# Fitting a nanobody to a Shewanella adhesin head protein

Let's begin with the surface our binder covers: a patch of strands and an adjoining loop, where hydrophobic side chains lie among polar and charged ones. It belongs to an autotransporter adhesin head GIN domain-containing protein from Shewanella. All our structures and binding outcomes are computed, and none has been checked by experiment.

Here is the target: MYQVFRSFCALASVILPLQLAFAADNNIRLVQSDLELELGCIKSTQALSIALTLPKVFALSQDRSSLIIQNNNHVVAKLSGEASIRKFTGEANVDWLQSLTEIENAELTLEAISFRTGNTAISQFNLEKHKNNLSTFSASCKL

And here is the starting nanobody: QVQLQESGGGLVQPGGSLRLSCAASGTYISLTNFGWYRQAPGKERELVASITSQGNKLYAESVEGRFTISRDNVKNTLYLQMNSLKPEDTAMYYCRDTSTDSWGQGTQVTVSS

Backbone model:
Amino acid sequence: MYQVFRSFCALASVILPLQLAFAADNNIRLVQSDLELELGCIKSTQALSIALTLPKVFALSQDRSSLIIQNNNHVVAKLSGEASIRKFTGEANVDWLQSLTEIENAELTLEAISFRTGNTAISQFNLEKHKNNLSTFSASCKL
Amino acid sequence: QVQLQESGGGLVQPGGSLRLSCAASGTYISLTNFGWYRQAPGKERELVASITSQGNKLYAESVEGRFTISRDNVKNTLYLQMNSLKPEDTAMYYCRDTSTDSWGQGTQVTVSS
């Protein structure tokens, strides 16, 4: 609902914030329970767009947000970005993703917070289960 | 019933420090997301710092490196250490228990030369 109201000029450009990620050269979408992860890359810059839908509403609209990624109770990454309703969006690069896929037997805890509401959403992501798909995706972005 | 009482605000010169306290009753600081929020006149209230139930400490970009959130589980008290204060930090500061959406009355911080 909120993405329909964000800017009809963006929808006339085809698209919700997630579809701005699809202006990328390659993309991948992973679904696990109520968690959805979408990644897109631009080969020339190695930029990586990240869209993560979490199982709980935590944000209003275009809130400033942070995503914390933990493995075995240790923070392995922190990204700044935006959040709306259940979705976090942020940016990184392909090397950042490759570094995550090198973690052995990773079961990641993903926690996003909205700096507007102070609310959080949290989920688990079994990186090991998706490692081959993510590794193939990151390799395709480097070709 | 959750009750939150802030204290420690006041008038301080730029570059100074203050430590805010939020004493909690009717809940345990260790069990839920607690945070410090601030609201300056004419502005929306914003999250300044939070300790999540997972133990992560999160800070707004404008205060990162200057403010430190902590808790004392024995005293059931949340703290905000504010260093290198700037006039832009002038606001009413509130503590909040996110799980019950409970707020304290606030404590005023004024940074003025």

Numbering runs sequentially along each chain, without antibody conventions. The nanobody's CDR2 loop lies over the target's Ile68, Gln70, Glu111, Ile113 and Ile122, while its framework and CDR3 meet the target from Phe115 to Gly118. Each trial mutates the running best, which for now is this starting design.

## Trial 1: Leu58Tyr and Thr98Gly

Leu58Tyr and Thr98Gly on the binder: predicted binding is down against the running best. Leu58, in CDR2, rests on the target's Ile68 and Ile113, while Thr98, in CDR3, only grazes Gly118 and Asn119. The variant has no reliable placement. Tyrosine may bring a hydroxyl into greasy surroundings, or glycine may slacken CDR3.

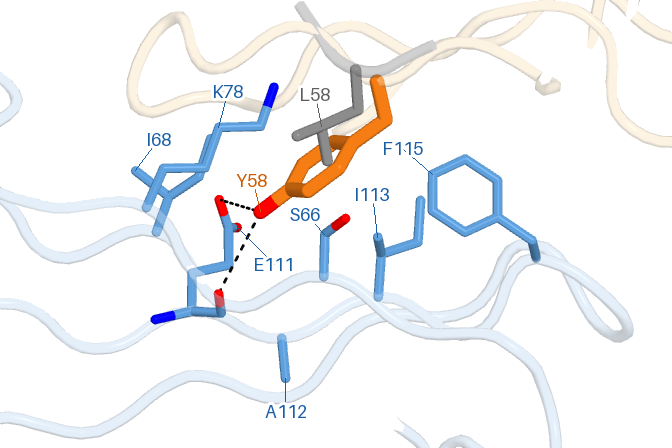
Leu58Tyr near the target's Ile68, Ile113 and Phe115, with the old side chain gray, the new one orange and target residues blue. Dashes in these pictures mark polar contacts in a single prediction; the description keeps to bonds found in a majority of the models.

## Trial 2: Gln54Leu and Leu58Val

With Gln54Leu and Leu58Val, the binder's predicted hold on the target tightens greatly. In CDR2, Leu54 keeps glutamine's contacts with the target's Glu111 and Ile122, and probably suits the isoleucine better. Val58 retains the target's Ile68 and Ile113 and adds Phe115, though the binder's Asn56 slips off Ile68. We can't divide the credit, and both mutations go forward.

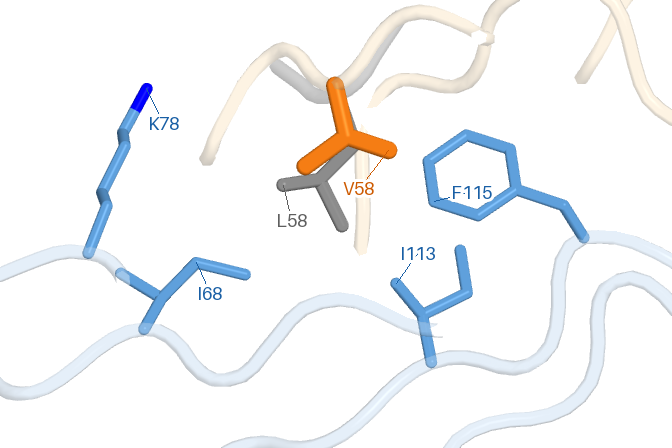
Leu58Val beside the target's Ile68, Ile113 and Phe115.

## Trial 3: Leu54Phe, Arg96Lys and Thr98Ile

The variant with Leu54Phe, Arg96Lys and Thr98Ile is predicted to bind far less avidly than the running best. The binder's Arg96, in CDR3, hydrogen-bonds to the backbone of the target's Thr117. Lysine keeps the charge but may lack the reach, and the bulkier residues at 54 and 98 may fit poorly. With no trustworthy pose, these remain guesses.

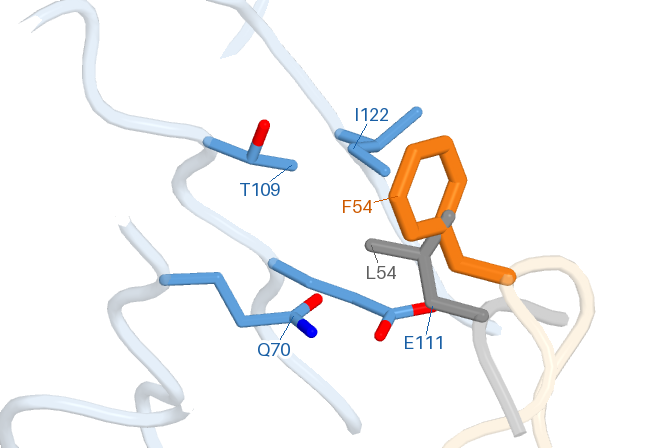
Leu54Phe near the target's Glu111 and Ile122.

## Trial 4: Lys57Ile, Val58Phe and Ser99Asp

With Lys57Ile, Val58Phe and Ser99Asp in place, predicted binding is stronger than for the running best. Phe58 keeps valine's partners, the target's Ile68, Ile113 and Phe115, and extends to Ser66 and Glu111, as a broad ring might. Ile57 removes a positive charge beside the target's Lys78, and the binder's Glu64 now forms a salt bridge to that lysine. Asp99 makes no lasting contact.

Meanwhile, the binder's Leu54 gains a backbone hydrogen bond to the target's Gln70, and Asn56 returns to Ile68. We carry all three mutations forward.

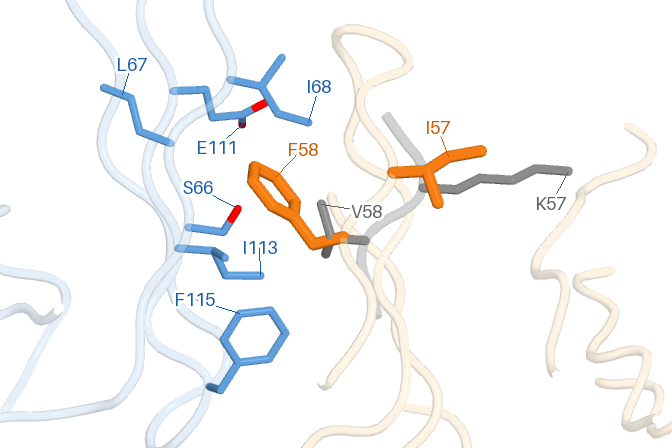
Val58Phe and Lys57Ile with the target's Ser66, Ile68, Glu111, Ile113 and Phe115.

## Trial 5: Thr52Gln and Asn56Trp

Given Thr52Gln and Asn56Trp, the binder is predicted to bind much less readily. Look at what these small CDR2 residues do in the running best: both hydrogen-bond to the target's Glu111, and Asn56 also bonds to Gln70. Larger side chains plausibly disrupt that network, and the variant finds no convincing position.

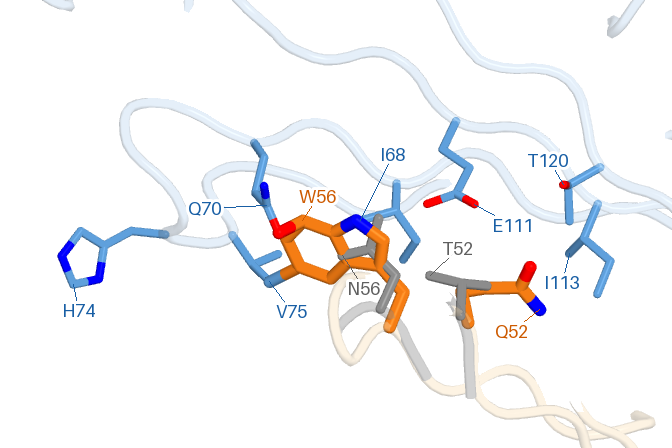
Asn56Trp and Thr52Gln near the target's Ile68, Gln70 and Glu111.

## Trial 6: Ser50Tyr and Tyr59Glu

The predicted affinity of the Ser50Tyr and Tyr59Glu variant comes out far behind the running best. The binder's Ser50 just brushes the target's Ile113, as Tyr59 does Phe115. Light contact needn't mean spare room: a ring at 50 could crowd the interface, and glutamate puts charge near a hydrophobic patch. The complex is too uncertain to tell.

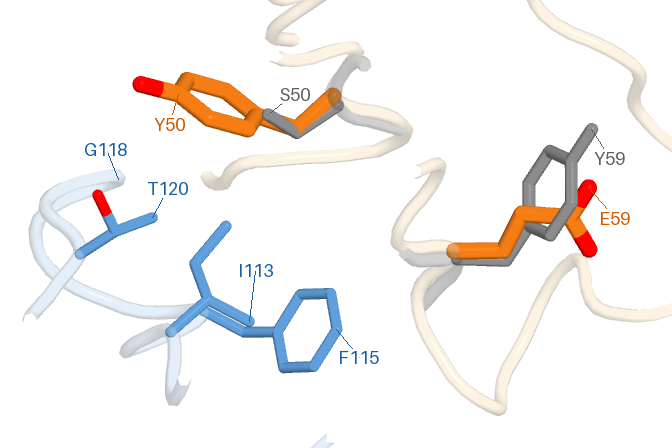
Ser50Tyr and Tyr59Glu near the target's Ile113 and Phe115.

## Trial 7: Phe34Met, Ser53Ile and Phe58Val

Phe34Met, Ser53Ile and Phe58Val on the binder: predicted binding is sharply down. Val58 holds only the target's Ile113 and Phe115, giving up Ser66, Ile68 and Glu111. Ile53 newly skims Glu111 and Ile122, while Met34 stays out of contact.

The binder gains contacts along the target's Thr117 to Asn119, but its Tyr37 leaves Gly118, Leu47 leaves Ile113, and Leu54 loses its bond to Gln70. Thinner hydrophobic packing may explain the decline.

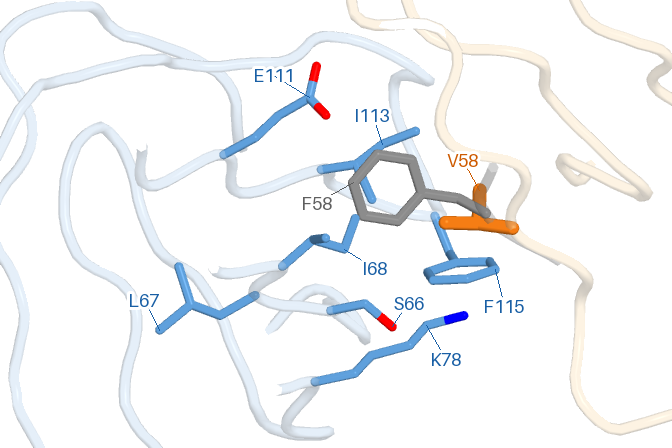
Phe58Val with the target's Ile68, Ile113 and Phe115.

## Trial 8: Asn56Tyr and Arg96Gly

With Asn56Tyr and Arg96Gly, the modelled hold loosens greatly. Tyrosine is unlikely to reproduce asparagine's compact bridge between the target's Gln70 and Glu111, and glycine has no side chain to offer Thr117. Either change could be why no dependable pose emerges.

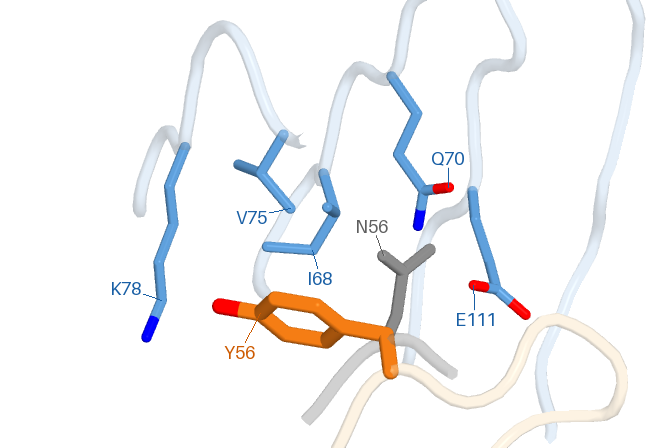
Asn56Tyr near the target's Gln70 and Glu111.

## Trial 9: Ser50Asp, Leu54Met and Phe58Leu

The Ser50Asp, Leu54Met and Phe58Leu variant is expected to bind far less avidly than the running best. Aspartate brings charge next to the target's Ile113, leucine offers less surface than the ring at 58, and methionine is a floppier partner for the target's Ile122. The placement is unresolved, so we can't single out a cause.

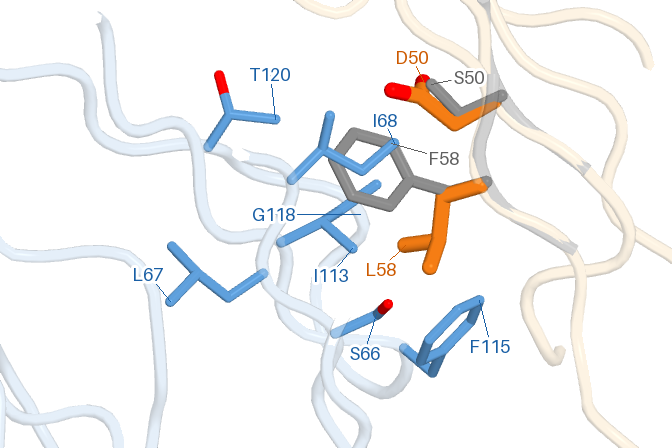
Phe58Leu and Ser50Asp, laid onto the earlier design's pose, near the target's Ile68, Ile113 and Phe115.

## Trial 10: Leu54Val, Asn56Leu and Tyr59Phe

With Leu54Val, Asn56Leu and Tyr59Phe in place, predicted binding is much weaker. Leucine resembles asparagine in size, but its side chain can't hydrogen-bond to the target's Gln70 or Glu111. That makes it a natural suspect, although valine shortens the reach toward Ile122 and position 59 loses a hydroxyl. We have no credible pose to inspect.

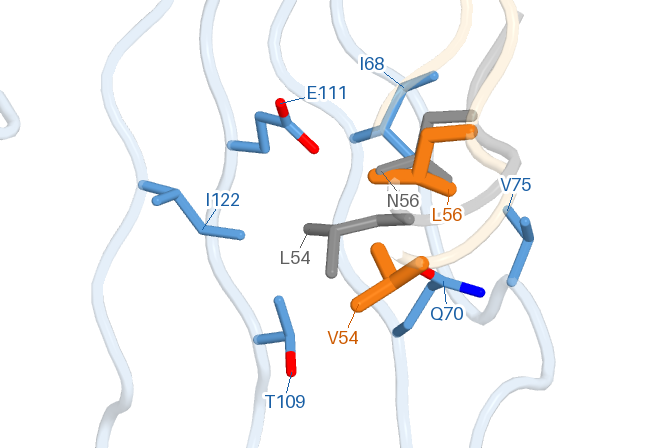
Asn56Leu and Leu54Val near the target's Gln70, Glu111 and Ile122.

## Trial 11: Leu54Tyr, Tyr59Thr and Arg96Tyr

Carrying Leu54Tyr, Tyr59Thr and Arg96Tyr, the binder is expected to bind far less readily. Tyr54 keeps the target's Ile122 and hydrogen-bonds to Thr109, but gives up Glu111 and Gln70. Tyr96 loses arginine's bond to the target's Thr117, while Thr59 still grazes Phe115.

The binder's Phe58 adds the target's Ala112, yet Tyr37 leaves Gly118 and the Glu64 salt bridge to Lys78 disappears. The new contacts apparently can't repay those losses.

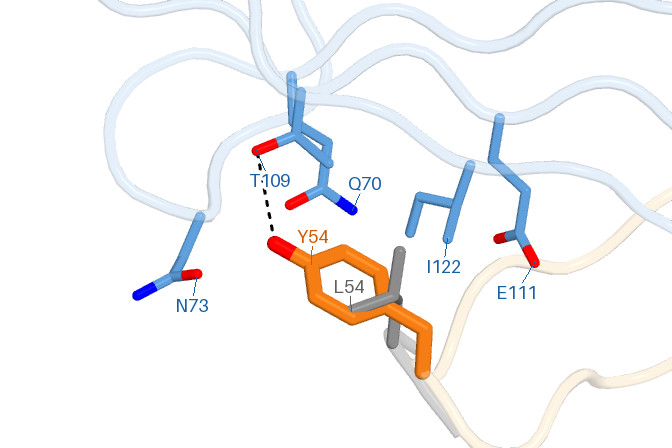
Leu54Tyr with the target's Thr109, Glu111 and Ile122.

## Trial 12: Thr52Leu and Thr98Phe

The computed affinity of the Thr52Leu and Thr98Phe variant falls far behind. Leucine removes the hydroxyl that bonds to the target's Glu111, possibly leaving that charge poorly satisfied. Phenylalanine adds bulk near the target's Gly118 and Asn119. Without a settled pose, either could be responsible.

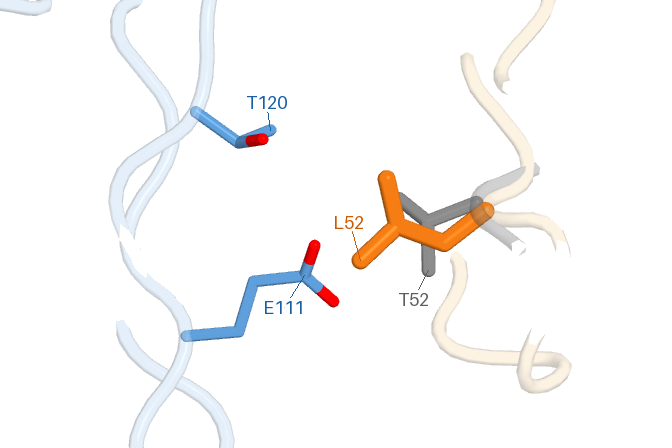
Thr52Leu, laid onto the earlier design's pose, near the target's Glu111 and Thr120.

## Trial 13: Phe58Lys and Thr98Arg

Phe58Lys and Thr98Arg on the binder: predicted binding is steeply down, and the docking is uncertain. Lysine replaces the ring lying on the target's Ile68, Ile113 and Phe115, where burying a charge should be costly. Arginine adds length and charge near Asn119, which may also matter.

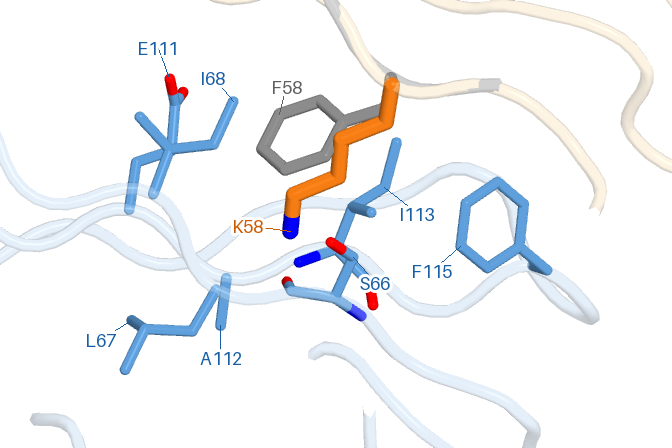
Phe58Lys, laid onto the earlier design's pose, near the target's Ile68, Ile113 and Phe115.

## Trial 14: Ile29Val, Ser53Val and Phe58Val

With Ile29Val, Ser53Val and Phe58Val, the predicted hold loosens greatly. Again Val58 keeps only the target's Ile113 and Phe115. Val53 brushes Glu111 and Ile122, and Val29 has no steady partner. The binder's Glu44 pairs with the target's Arg116, but Leu54's bond to Gln70 and Glu64's bridge to Lys78 are lost.

This echoes trial 7 and suggests the ring matters. Both variants also put a branched hydrophobe at 53, however, so the effects aren't separated.

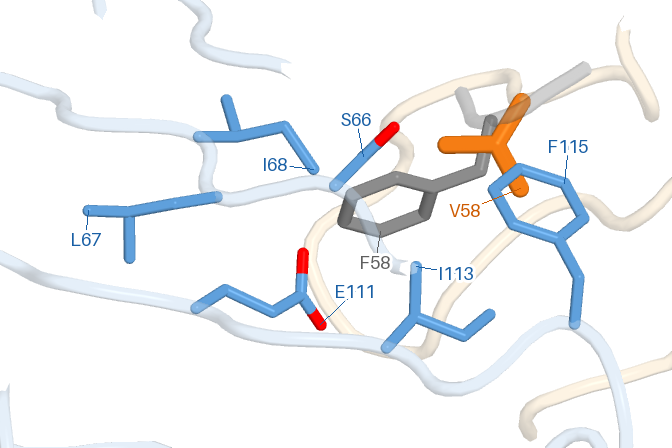
Phe58Val beside the target's Ser66, Ile68, Ile113 and Phe115.

## Trial 15: Thr32His and Thr98Pro

The Thr32His and Thr98Pro variant is predicted to bind more avidly than the running best. Position 32, in CDR1, makes no steady contact before or after, and Pro98 skims the target's Gly118 and Asn119 just as threonine does. The binder gains the Glu44 salt bridge to the target's Arg116 and loses Leu54's bond to Gln70. Those contacts don't readily explain the gain, though proline may stiffen CDR3. We keep both mutations.

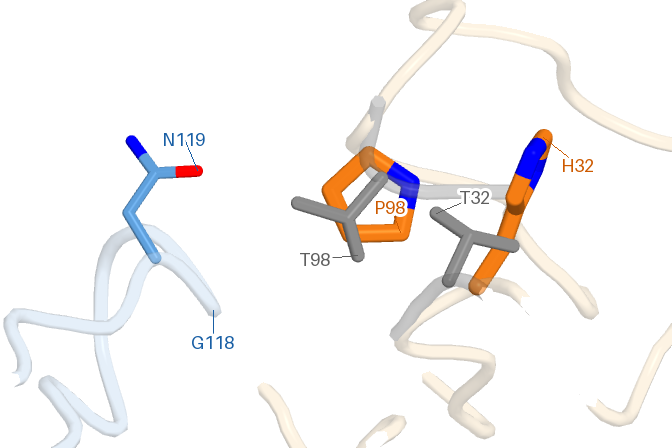
Thr98Pro and Thr32His, with the target's Gly118 and Asn119.

## Trial 16: Leu54Ile, Phe58Asp and Tyr59Ile

With Leu54Ile, Phe58Asp and Tyr59Ile in place, predicted binding is far weaker, and no clear pose forms. Aspartate strips away the ring and puts negative charge by the target's hydrophobic patch and Glu111. That seems the likeliest cause, though the isoleucines also reshape the binder near the target's Ile122 and Phe115.

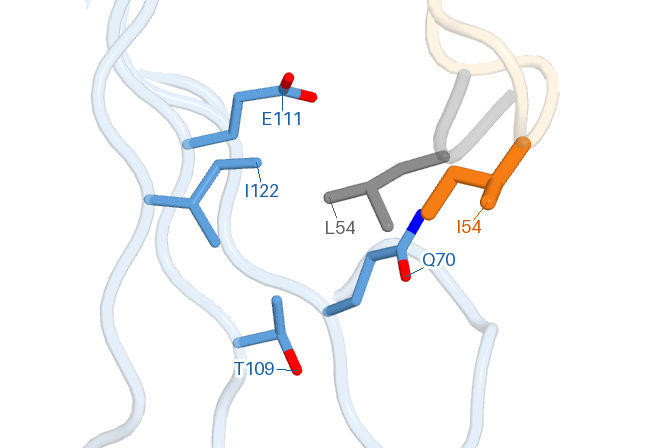
Leu54Ile, laid onto the earlier design's pose, near the target's Glu111 and Ile122.

## What this target wants from a binder

The overall best comes from trial 15, with a confidently modelled interface and predicted binding far stronger than at the start. It carries Thr32His, Gln54Leu, Lys57Ile, Leu58Phe, Thr98Pro and Ser99Asp.

Here is its sequence: QVQLQESGGGLVQPGGSLRLSCAASGTYISLHNFGWYRQAPGKERELVASITSLGNIFYAESVEGRFTISRDNVKNTLYLQMNSLKPEDTAMYYCRDPDTDSWGQGTQVTVSS

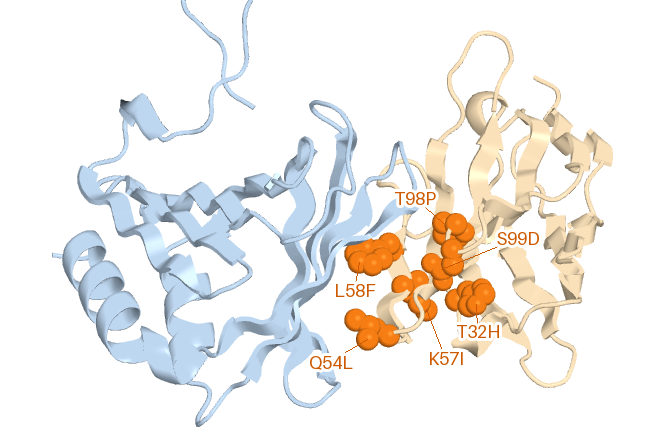
The final complex, with the target pale blue, the binder pale orange and side chains that differ from the start as orange spheres.

Since every trial changes several residues, take these preferences as inferences. The predictions favor hydrophobic cover for the target's Ile68, Ile113 and Phe115. The binder's Phe58 spans that patch, helped on the Phe115 side by the framework's Ala60 and Leu47, which also makes a backbone hydrogen bond there. Leucine at binder position 54 suits the target's Ile122.

Around the target's Gln70 and Glu111, they favor small hydrogen-bonding side chains: the binder's Thr52 and Asn56. Further along, the binder's Arg96 holds the backbone of the target's Thr117, Asn33 bonds to Thr120, and Tyr37 rests on Gly118. Binder glutamates 44 and 64 meet the target's Arg116 and Lys78, although those bridges come and go.

Finally, the predictions favor keeping serine at binder positions 50 and 53, with a compact proline at 98. They discourage charge or a smaller side chain in place of Phe58, bulky or greasy replacements at 52 and 56, and giving up Arg96.